# Designing a helical minibinder against MCM7

An isoleucine ends the target chain, offering both a hydrophobic side chain and a backbone free to accept hydrogen bonds. Beside it lie a patch of aromatic and aliphatic residues and a rim of arginines. The target is a 93-residue stretch of MCM7 factor from Neognathae, and the binder is a 90-residue minibinder with three helices.

Target sequence: ITDTHTGEALRLLEASRDSLKGDPEPSNRCPRPSEAIFGLLRELGGRGRQLPLPHALQVLGARGFTPGQVRAALAEYQALDVLQVNHNHITFI

Starting binder: SLNYKAVIRELRKIRIALDRNESILKNGASAGQRRRIRRDARRNLRIVRILMRLLRREIREHPDASPPPEIYLLVAEDIEEIIRDLLAQA

Predicted complex (target, then binder):
């Protein structure tokens, strides 16, 4: 156990001190399609780190997302480092 | 503006520590190990909550930001819940 990740969090905090003076109110705006897809994927995965890709596609298709929307969203999330798509599974961080 | 790569790196480090500590608890943790796990979890909870406040401010001040900070907030909320569950078990 090290303090390395704590040090980086403190640097983020120091860089953003003025932004913490007023806690922002929660956003209640309508989610963009890519936000909605991520929220559903996270919900389907629960506390698990992996989610079968065919299951995710079936559920998202039933919710009205096209295969193109889902594919584009997964590529975006992988580029953002919040998940990986490996073989037929989605792995969350 | 907020450095999203640094945010996700911190969240990943915390998640790795949580997975390790959950494994220790499942395999029968000593009293000393439980005390350490609780201390680490409380520290990480403070860090995650700071990151969540930074992300919520980003959402408010930059409603059309790309990438959308809401995605990182969802990750942080998931990790906060895992930490709270770990504290209840330890």
């Amino acid at each position: 156990i090290t303090d390395t990740h704590t040090g980086e969090a403190l640097r983020l905090l120091e860089a953003s001190r003025d932004s913490l003076k007023g806690d922002p109110e929660p956003s209640n705006r309508c989610p963009r399609p890519s936000e909605a897809i991520f929220g559903l994927l996270r919900e389907l995965g629960g506390r698990g780190r992996q989610l079968p890709l065919p299951h995710a596609l079936q559920v998202l298709g039933a919710r009205g997302f096209t295969p193109g929307q889902v594919r584009a969203a997964l590529a975006e999330y992988q580029a953002l480092d919040v998940l990986q798509v490996n073989h037929n599974h989605i792995t969350f961080i | 503006s907020l450095n999203y790569k640094a945010v996700i790196r911190e969240l990943r480090k915390i998640r790795i520590a949580l997975d390790r500590n959950e494994s220790i608890l499942k395999n029968g943790a000593s009293a000393g190990q439980r005390r350490r796990i609780r201390r680490d979890a409380r520290r990480n909870l403070r860090i995650v909550r700071i990151l969540m406040r930074l992300l919520r401010r980003e959402i408010r001040e930059h409603p059309d930001a790309s990438p959308p900070p809401e995605i990182y907030l969802l990750v942080a909320e998931d990790i906060e819940e895992i930490i709270r569950d770990l504290l209840a078990q330890a």

All structures here are models, and every binding outcome is a prediction drawn from them rather than a measurement.

At the start, binder helices 1 and 3 flank target Phe38, Val82 and the terminal Ile93, while helices 1 and 2 also touch the target's N-terminal segment. Each round makes substitutions in the baseline, the best binder so far, and is compared with it.

## Round 1: Arg15Tyr

Arg15Tyr is expected to reduce affinity sharply. In the baseline, this helix 1 arginine lies against target Arg49 and Ile93 and hydrogen-bonds to the Ile93 backbone. The tyrosine variant yields no reliable complex, so its contacts cannot be read. I infer that arginine's reach and hydrogen bonding outweigh the cost of sitting near another positive charge.

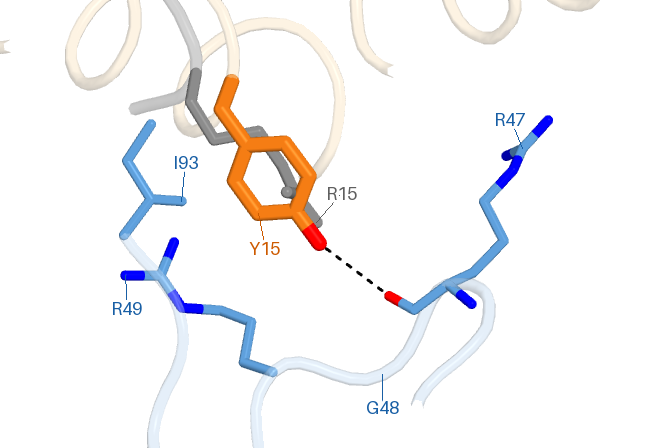
Arg15Tyr beside target Arg47, Gly48, Arg49 and Ile93, with the old side chain gray, the new one orange and target residues blue. These views use one predicted model apiece and draw its polar contacts as dashes; some don't hold up in repeat predictions, and the text doesn't count them.

## Round 2: Ile79Tyr

Ile79Tyr leaves predicted affinity about where it was. On helix 3, the isoleucine has no consistent partner, whereas tyrosine reaches the backbone of target Ile93 with a hydrogen bond. Binder Arg12 meanwhile loses its bond to the target Asp81 backbone, so gain and loss may cancel. The baseline stands.

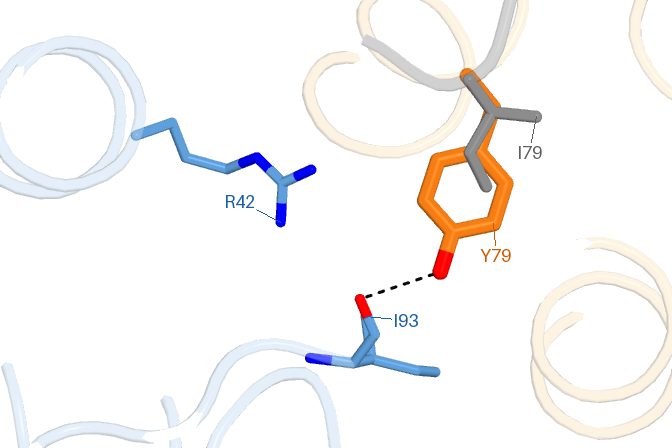
Ile79Tyr with target Arg42 and Ile93.

## Round 3: Ile47Phe/Pro67Leu

Ile47Phe/Pro67Leu is not expected to change affinity appreciably. On helix 2, phenylalanine keeps the isoleucine's contacts with target Thr6 and Ala9 and adds Leu10 and Leu13. Leu67 gives up the proline's contact with target Leu80, which binder Pro68 takes over. The wider hydrophobic footprint brings no net benefit, and neither substitution is kept.

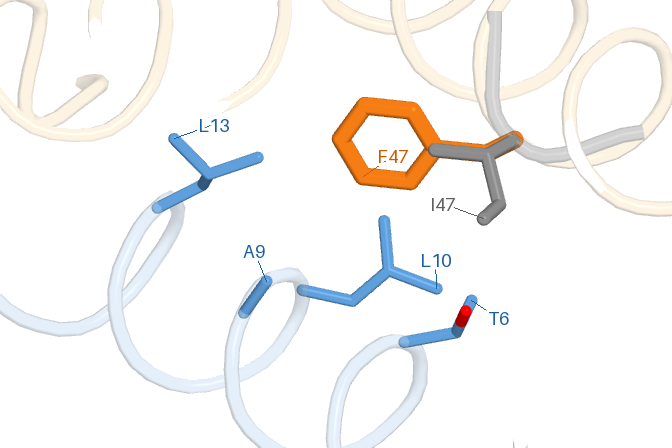
Ile47Phe with target Thr6, Ala9, Leu10 and Leu13, the old binder superposed on the new pose.

## Round 4: Arg60Asn/Leu74Phe

With Arg60Asn/Leu74Phe, expected affinity holds level. Position 60 trades contact with target Pro24 for a hydrogen bond to the Glu25 backbone. On helix 3, Phe74 spreads beyond the leucine's partner, target Phe38, to Gly39 and Arg42, but binder Tyr72 loses its bond to the target Leu80 backbone. The ring seems to fit without helping, and the baseline is unchanged.

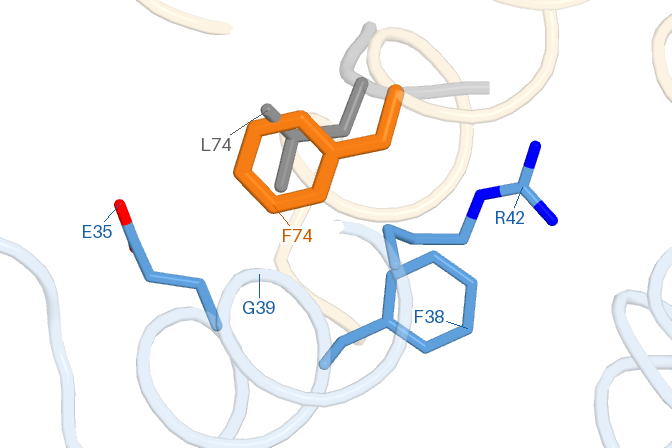
Leu74Phe with target Glu35, Phe38, Gly39 and Arg42.

## Round 5: Glu10Trp/Asp78Trp

Glu10Trp/Asp78Trp also comes out even in predicted affinity. Trp10 touches target Ala9 instead of His5 and Glu8, removing a pairing of like charges. Trp78 forfeits the aspartate's salt bridge with target Arg42, but rests against Arg42 and Phe92 and hydrogen-bonds to the Gly46 backbone. The added surface may compensate for the lost ion pair. Neither is carried forward.

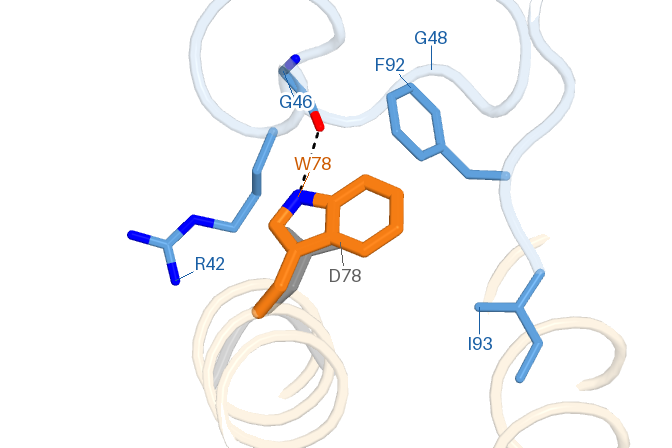
Asp78Trp with target Arg42, Gly46, Gly48, Phe92 and Ile93.

## Round 6: Ile82Trp

Ile82Trp has little effect on expected affinity. The helix 3 isoleucine only grazes target Arg47, while tryptophan lies against it, as a broad aromatic ring readily does with arginine. Two salt bridges disappear, however: binder Arg9 to target Glu8, and binder Asp19 to target Arg49. The baseline stays.

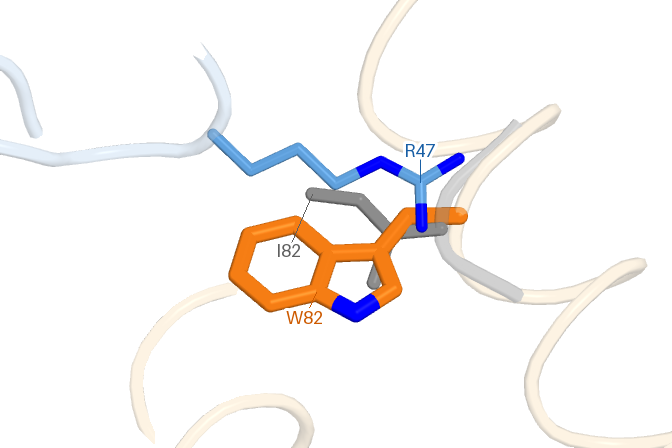
Ile82Trp with target Arg47.

## Round 7: Ile8Arg/Asp40Leu

A large reduction in affinity is expected from Ile8Arg/Asp40Leu. Ile8, on helix 1, sits against target Asp81, Val82 and Ile93, whereas Asp40, on helix 2, has no regular partner. The variant cannot be placed on the target with confidence. A long, charged side chain in that partly hydrophobic niche is a plausible cause, though an effect of Leu40 cannot be excluded.

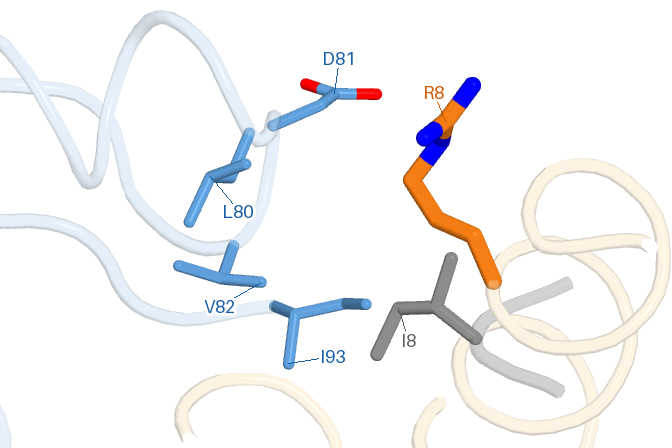
Ile8Arg with target Leu80, Asp81, Val82 and Ile93.

## Round 8: Arg53Ala

Arg53Ala is predicted to be neutral for affinity. Shortening this helix 2 side chain removes its contact with target Leu20 and puts nothing in its place, which suggests that the contact contributes little. The baseline keeps its arginine.

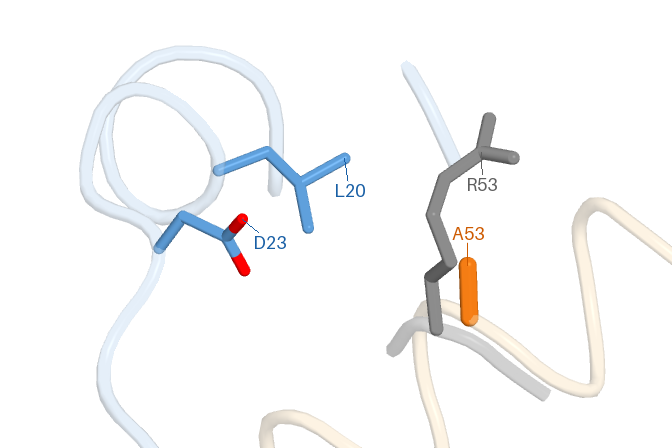
Arg53Ala with target Leu20 and Asp23.

## Round 9: Ile8Val

Ile8Val should leave affinity much the same, according to the model. Valine still touches target Asp81 but falls short of Val82 and Ile93, and binder Arg60 gains a salt bridge with target Asp23. A smaller aliphatic residue appears tolerable here, but it is not adopted.

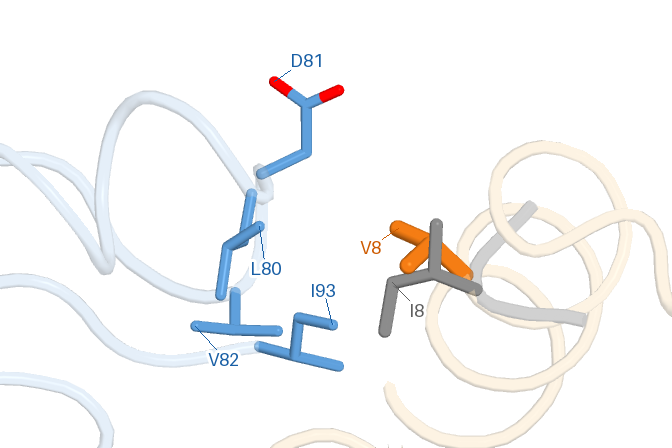
Ile8Val with target Leu80, Asp81, Val82 and Ile93.

## Round 10: Leu74Ala/Ile82Trp

Leu74Ala/Ile82Trp is expected to enhance affinity, and becomes the baseline. Position 74 gives up its contact with target Phe38, and its backbone now hydrogen-bonds to target Arg42. Trp82 again lies against target Arg47. The binder repositions, shedding its Arg9 and Glu10 contacts with target Glu8 and His5.

Because Ile82Trp alone was neutral in round 6, the gain requires Ala74, either by itself or together with the tryptophan. The small side chain may let helix 3 settle differently against the target.

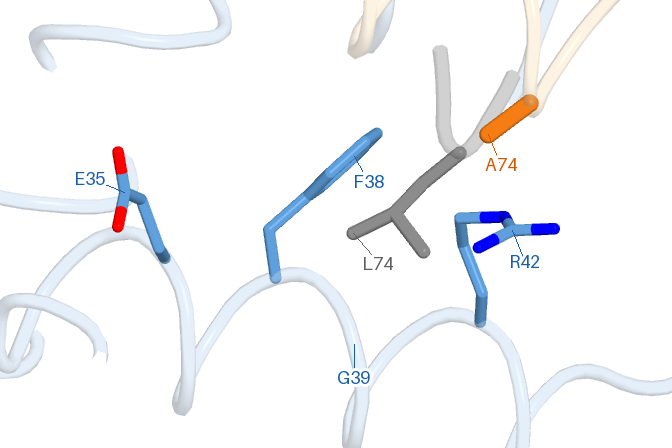
Leu74Ala with target Glu35, Phe38, Gly39 and Arg42.

## Round 11: Arg12Tyr/Asp19Lys

Arg12Tyr/Asp19Lys is expected to reduce affinity. Tyr12 preserves contact with target Ile93 but not the arginine's hydrogen bond to the Asp81 backbone. Asp19 only brushed target Arg49, and lysine finds no partner in this positive neighborhood. As the binder moves, its Arg15 loses contact with target Arg49 and its bonds to the Arg47 and Ile93 backbones. Either substitution could be responsible, and both are dropped.

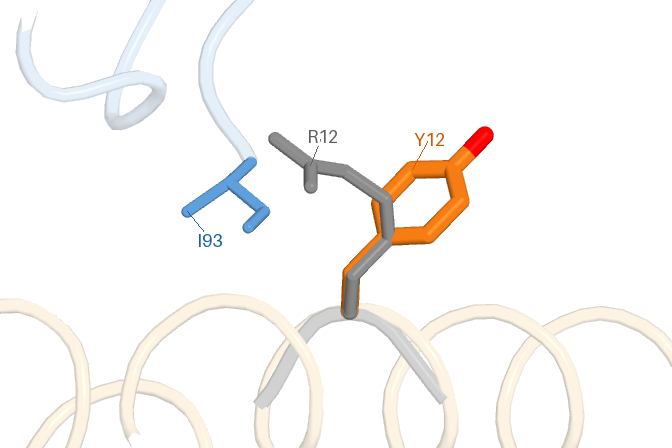
Arg12Tyr with target Ile93, the old binder overlaid on the new pose.

## Round 12: Ile71Thr

Ile71Thr is expected to enhance affinity greatly, and joins the baseline. Near the start of helix 3, threonine keeps the isoleucine's contacts with target Phe38, Tyr77 and Val82 and adds Leu80. The binder reseats itself: its Leu11 meets target Ile93, and its Leu18 and Asp19 engage target Arg47, the latter by a salt bridge. Binder Pro67 leaves target Leu80.

No hydrogen bond appears for the new hydroxyl. My reading is that a smaller, still β-branched side chain fits this hydrophobic pocket better and allows helix 1 to move in.

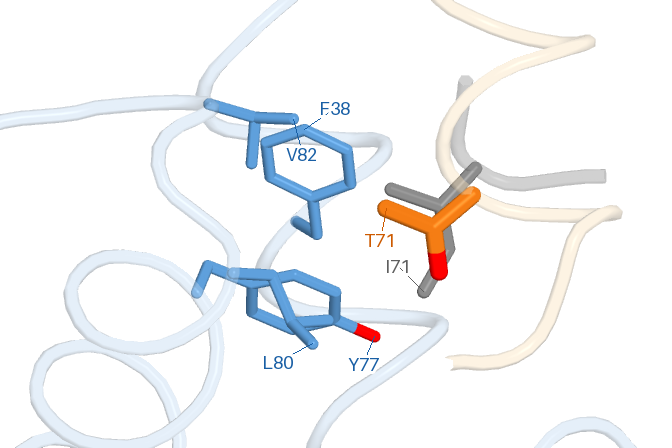
Ile71Thr with target Phe38, Tyr77, Leu80 and Val82.

## Round 13: Arg12Phe/Trp82Asp

Expected affinity falls steeply with Arg12Phe/Trp82Asp. Phe12 still touches target Ile93 and removes a positive charge from beside target Arg49. Asp82, despite its complementary charge, scarcely reaches target Arg47, whereas tryptophan covered both Gly46 and Arg47. The binder shifts, and its Arg15 loses the bond to the target Arg47 backbone. Better charge matching apparently cannot offset these losses, and the pair is discarded.

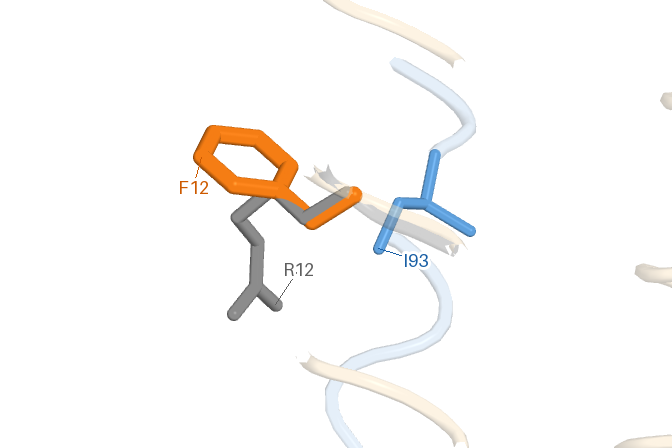
Arg12Phe with target Ile93, the old binder superposed on the new pose.

## Round 14: Ile8Val/Ala74Arg

Ile8Val/Ala74Arg is expected to reduce affinity and is not kept. Val8 retains target Asp81 but loses Ile93. Arg74 presses against target Arg42, which alanine hardly reached, and the displaced binder loses its Leu11 and Leu18 contacts. Since Ile8Val was tolerated earlier, I suspect the bulk and positive charge at 74, although that comparison used a different baseline.

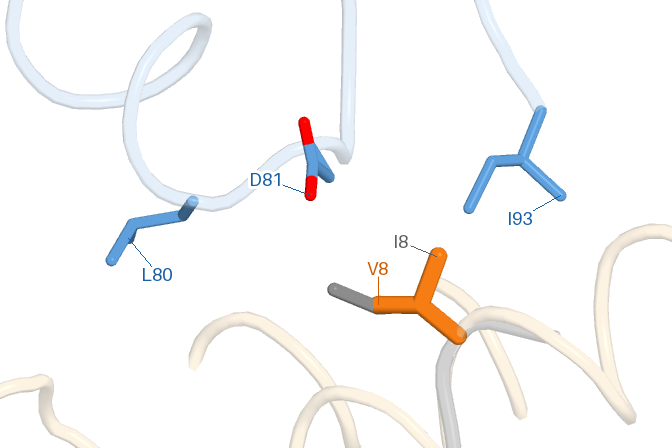
Ile8Val with target Leu80, Asp81 and Ile93, the old binder overlaid on the new pose.

## Round 15: Arg12Leu/Ile79Val

For Arg12Leu/Ile79Val, the expectation is a major reduction in affinity. Leu12 maintains contact with target Ile93, while Val79 loses the isoleucine's marginal touch on it. The binder moves, gaining a salt bridge from its Asp85 to target Arg47 but losing the Arg15 bond to that residue's backbone. Tyrosine, phenylalanine and leucine at 12 have now all accompanied setbacks, suggesting that arginine helps position helix 1, though none was tested alone. The baseline stands.

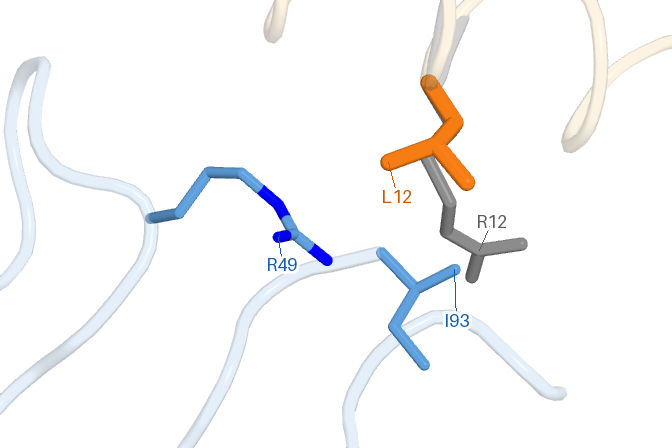
Arg12Leu with target Arg49 and Ile93, the old binder superposed on the new pose.

## Round 16: Asp19Arg/Val75Leu

Asp19Arg/Val75Leu is expected to reduce affinity. Position 19 exchanges a salt bridge with target Arg47 for a like-charge approach to Arg49. On helix 3, Leu75 keeps target Phe38 and Val82 but touches Arg42 instead of Ile93. The binder shifts, and its Arg15 again loses the target Arg47 backbone. Repulsion and extra bulk are both plausible causes, and neither substitution is retained.

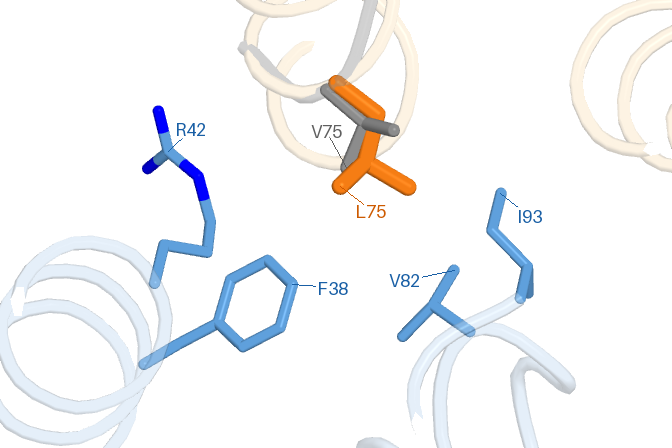
Val75Leu with target Phe38, Arg42, Val82 and Ile93, the old binder overlaid on the new pose.

## Round 17: Pro68Ala/Ile79Tyr

Enhanced affinity is expected from Pro68Ala/Ile79Tyr, and both enter the baseline. Ala68 retains only a trace of the proline's contact with target Leu80. Tyr79 turns a glancing contact with target Ile93 into a hydrogen bond to its backbone. Binder Asp85 gains a salt bridge with target Arg47, and binder Arg12 moves clear of target Arg49, while the Leu11 and Leu18 contacts lapse.

Ile79Tyr made the same bond without benefit in round 2, so the gain could reflect the changed context, Ala68, or both.

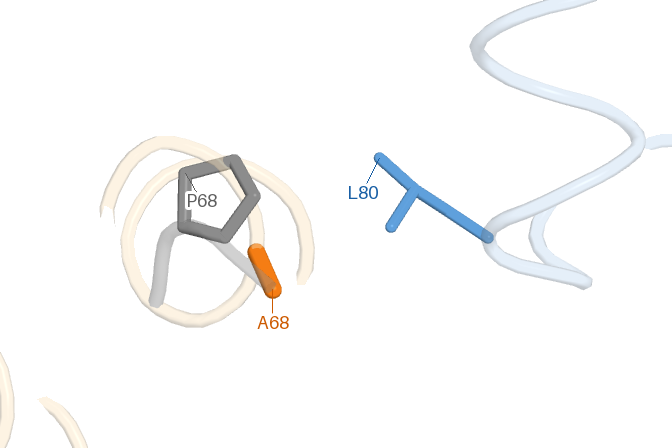
Pro68Ala with target Leu80.

## Round 18: Asp78Ser/Trp82Tyr

Asp78Ser/Trp82Tyr is expected to reduce affinity, so the baseline holds. Ser78 replaces the salt bridge to target Arg42 with a hydrogen bond, and Tyr82 meets target Arg47 with a smaller ring. A new salt bridge from binder Glu22 to target Arg47 and a backbone bond from binder Ala74 to target Arg42 do not rescue the pair. The lost charge, the reduced aromatic surface or both may be the cause.

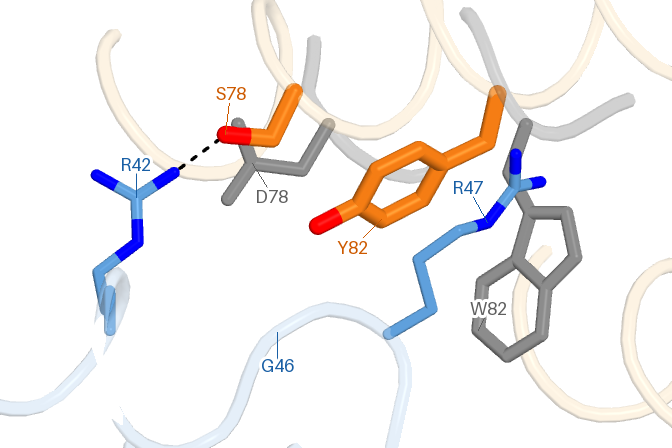
Trp82Tyr and Asp78Ser with target Arg42, Gly46 and Arg47.

## Round 19: Val75His/Tyr79Lys

Val75His/Tyr79Lys is expected to reduce affinity substantially and is not adopted. His75 adds target Arg42 and Ile93 to the valine's contacts with Phe38 and Val82, and Lys79 still hydrogen-bonds to the Ile93 backbone. Binder Lys5 gains a salt bridge with target Asp81, while binder Arg12 leaves target Ile93. The contacts alone do not explain so large a drop. Burying a polar ring on a hydrophobic patch, or adding positive charge near the target's arginines, could contribute.

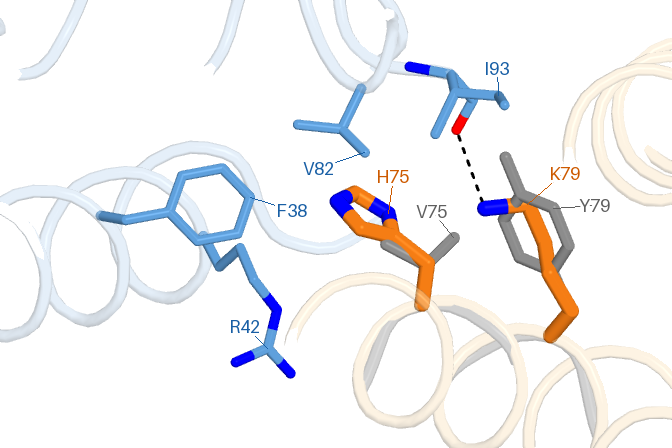
Val75His and Tyr79Lys with target Phe38, Arg42, Val82 and Ile93, the old binder superposed on the new pose.

## The final design

The best binder is the round 17 baseline, Pro68Ala/Ile71Thr/Leu74Ala/Ile79Tyr/Ile82Trp. Its interface is confidently modeled, and its expected affinity is far higher than that of the starting design.

Final binder: SLNYKAVIRELRKIRIALDRNESILKNGASAGQRRRIRRDARRNLRIVRILMRLLRREIREHPDASPAPETYLAVAEDYEEWIRDLLAQA

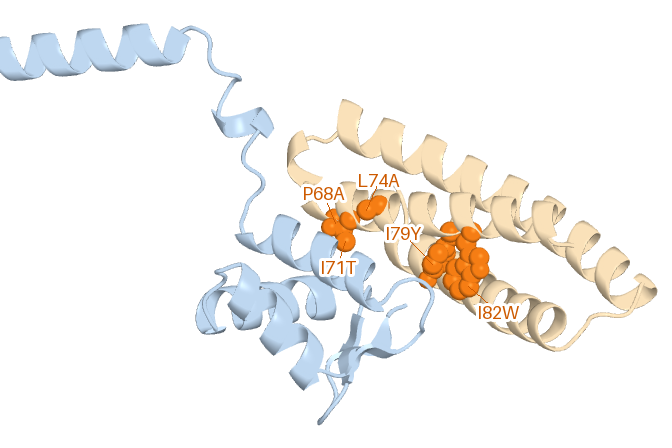
The final complex, with the target pale blue, the binder pale orange and side chains that differ from the start shown as orange spheres.

## What this target wants

The predictions favor an interface carried by binder helices 1 and 3, with no need for the starting contacts to the target's N-terminal segment. Over target Phe38, Tyr77, Leu80 and Val82, they favor compact side chains: threonine at binder position 71, the clearest single gain, with valine at 75 and alanine alongside at 74. Binder Tyr72 adds contact with target Leu80 and Val82 and a hydrogen bond to the Leu80 backbone.

Around target Ile93, the models favor long hydrogen-bond donors. Binder Arg15 bonds to the backbones of target Arg47, Gly48 and Ile93, binder Tyr79 also bonds to Ile93, and binder Arg12 rests against it. An aliphatic residue suits binder position 8, beside target Asp81. The arginine rim is best met by acids and a broad ring, with binder Asp78 on target Arg42, and binder Trp82 and Asp85 on target Arg47.

The predictions argue against replacing binder Arg15. Less certainly, because the evidence comes from paired substitutions, they disfavor hydrophobic residues at binder position 12, larger ones at 75, smaller ones at 82, and positive charge at 8, 19, 74 or 79. Extra contacts alone often bring no predicted gain, and what this site appears to favor is side chains sized to let both helices seat together.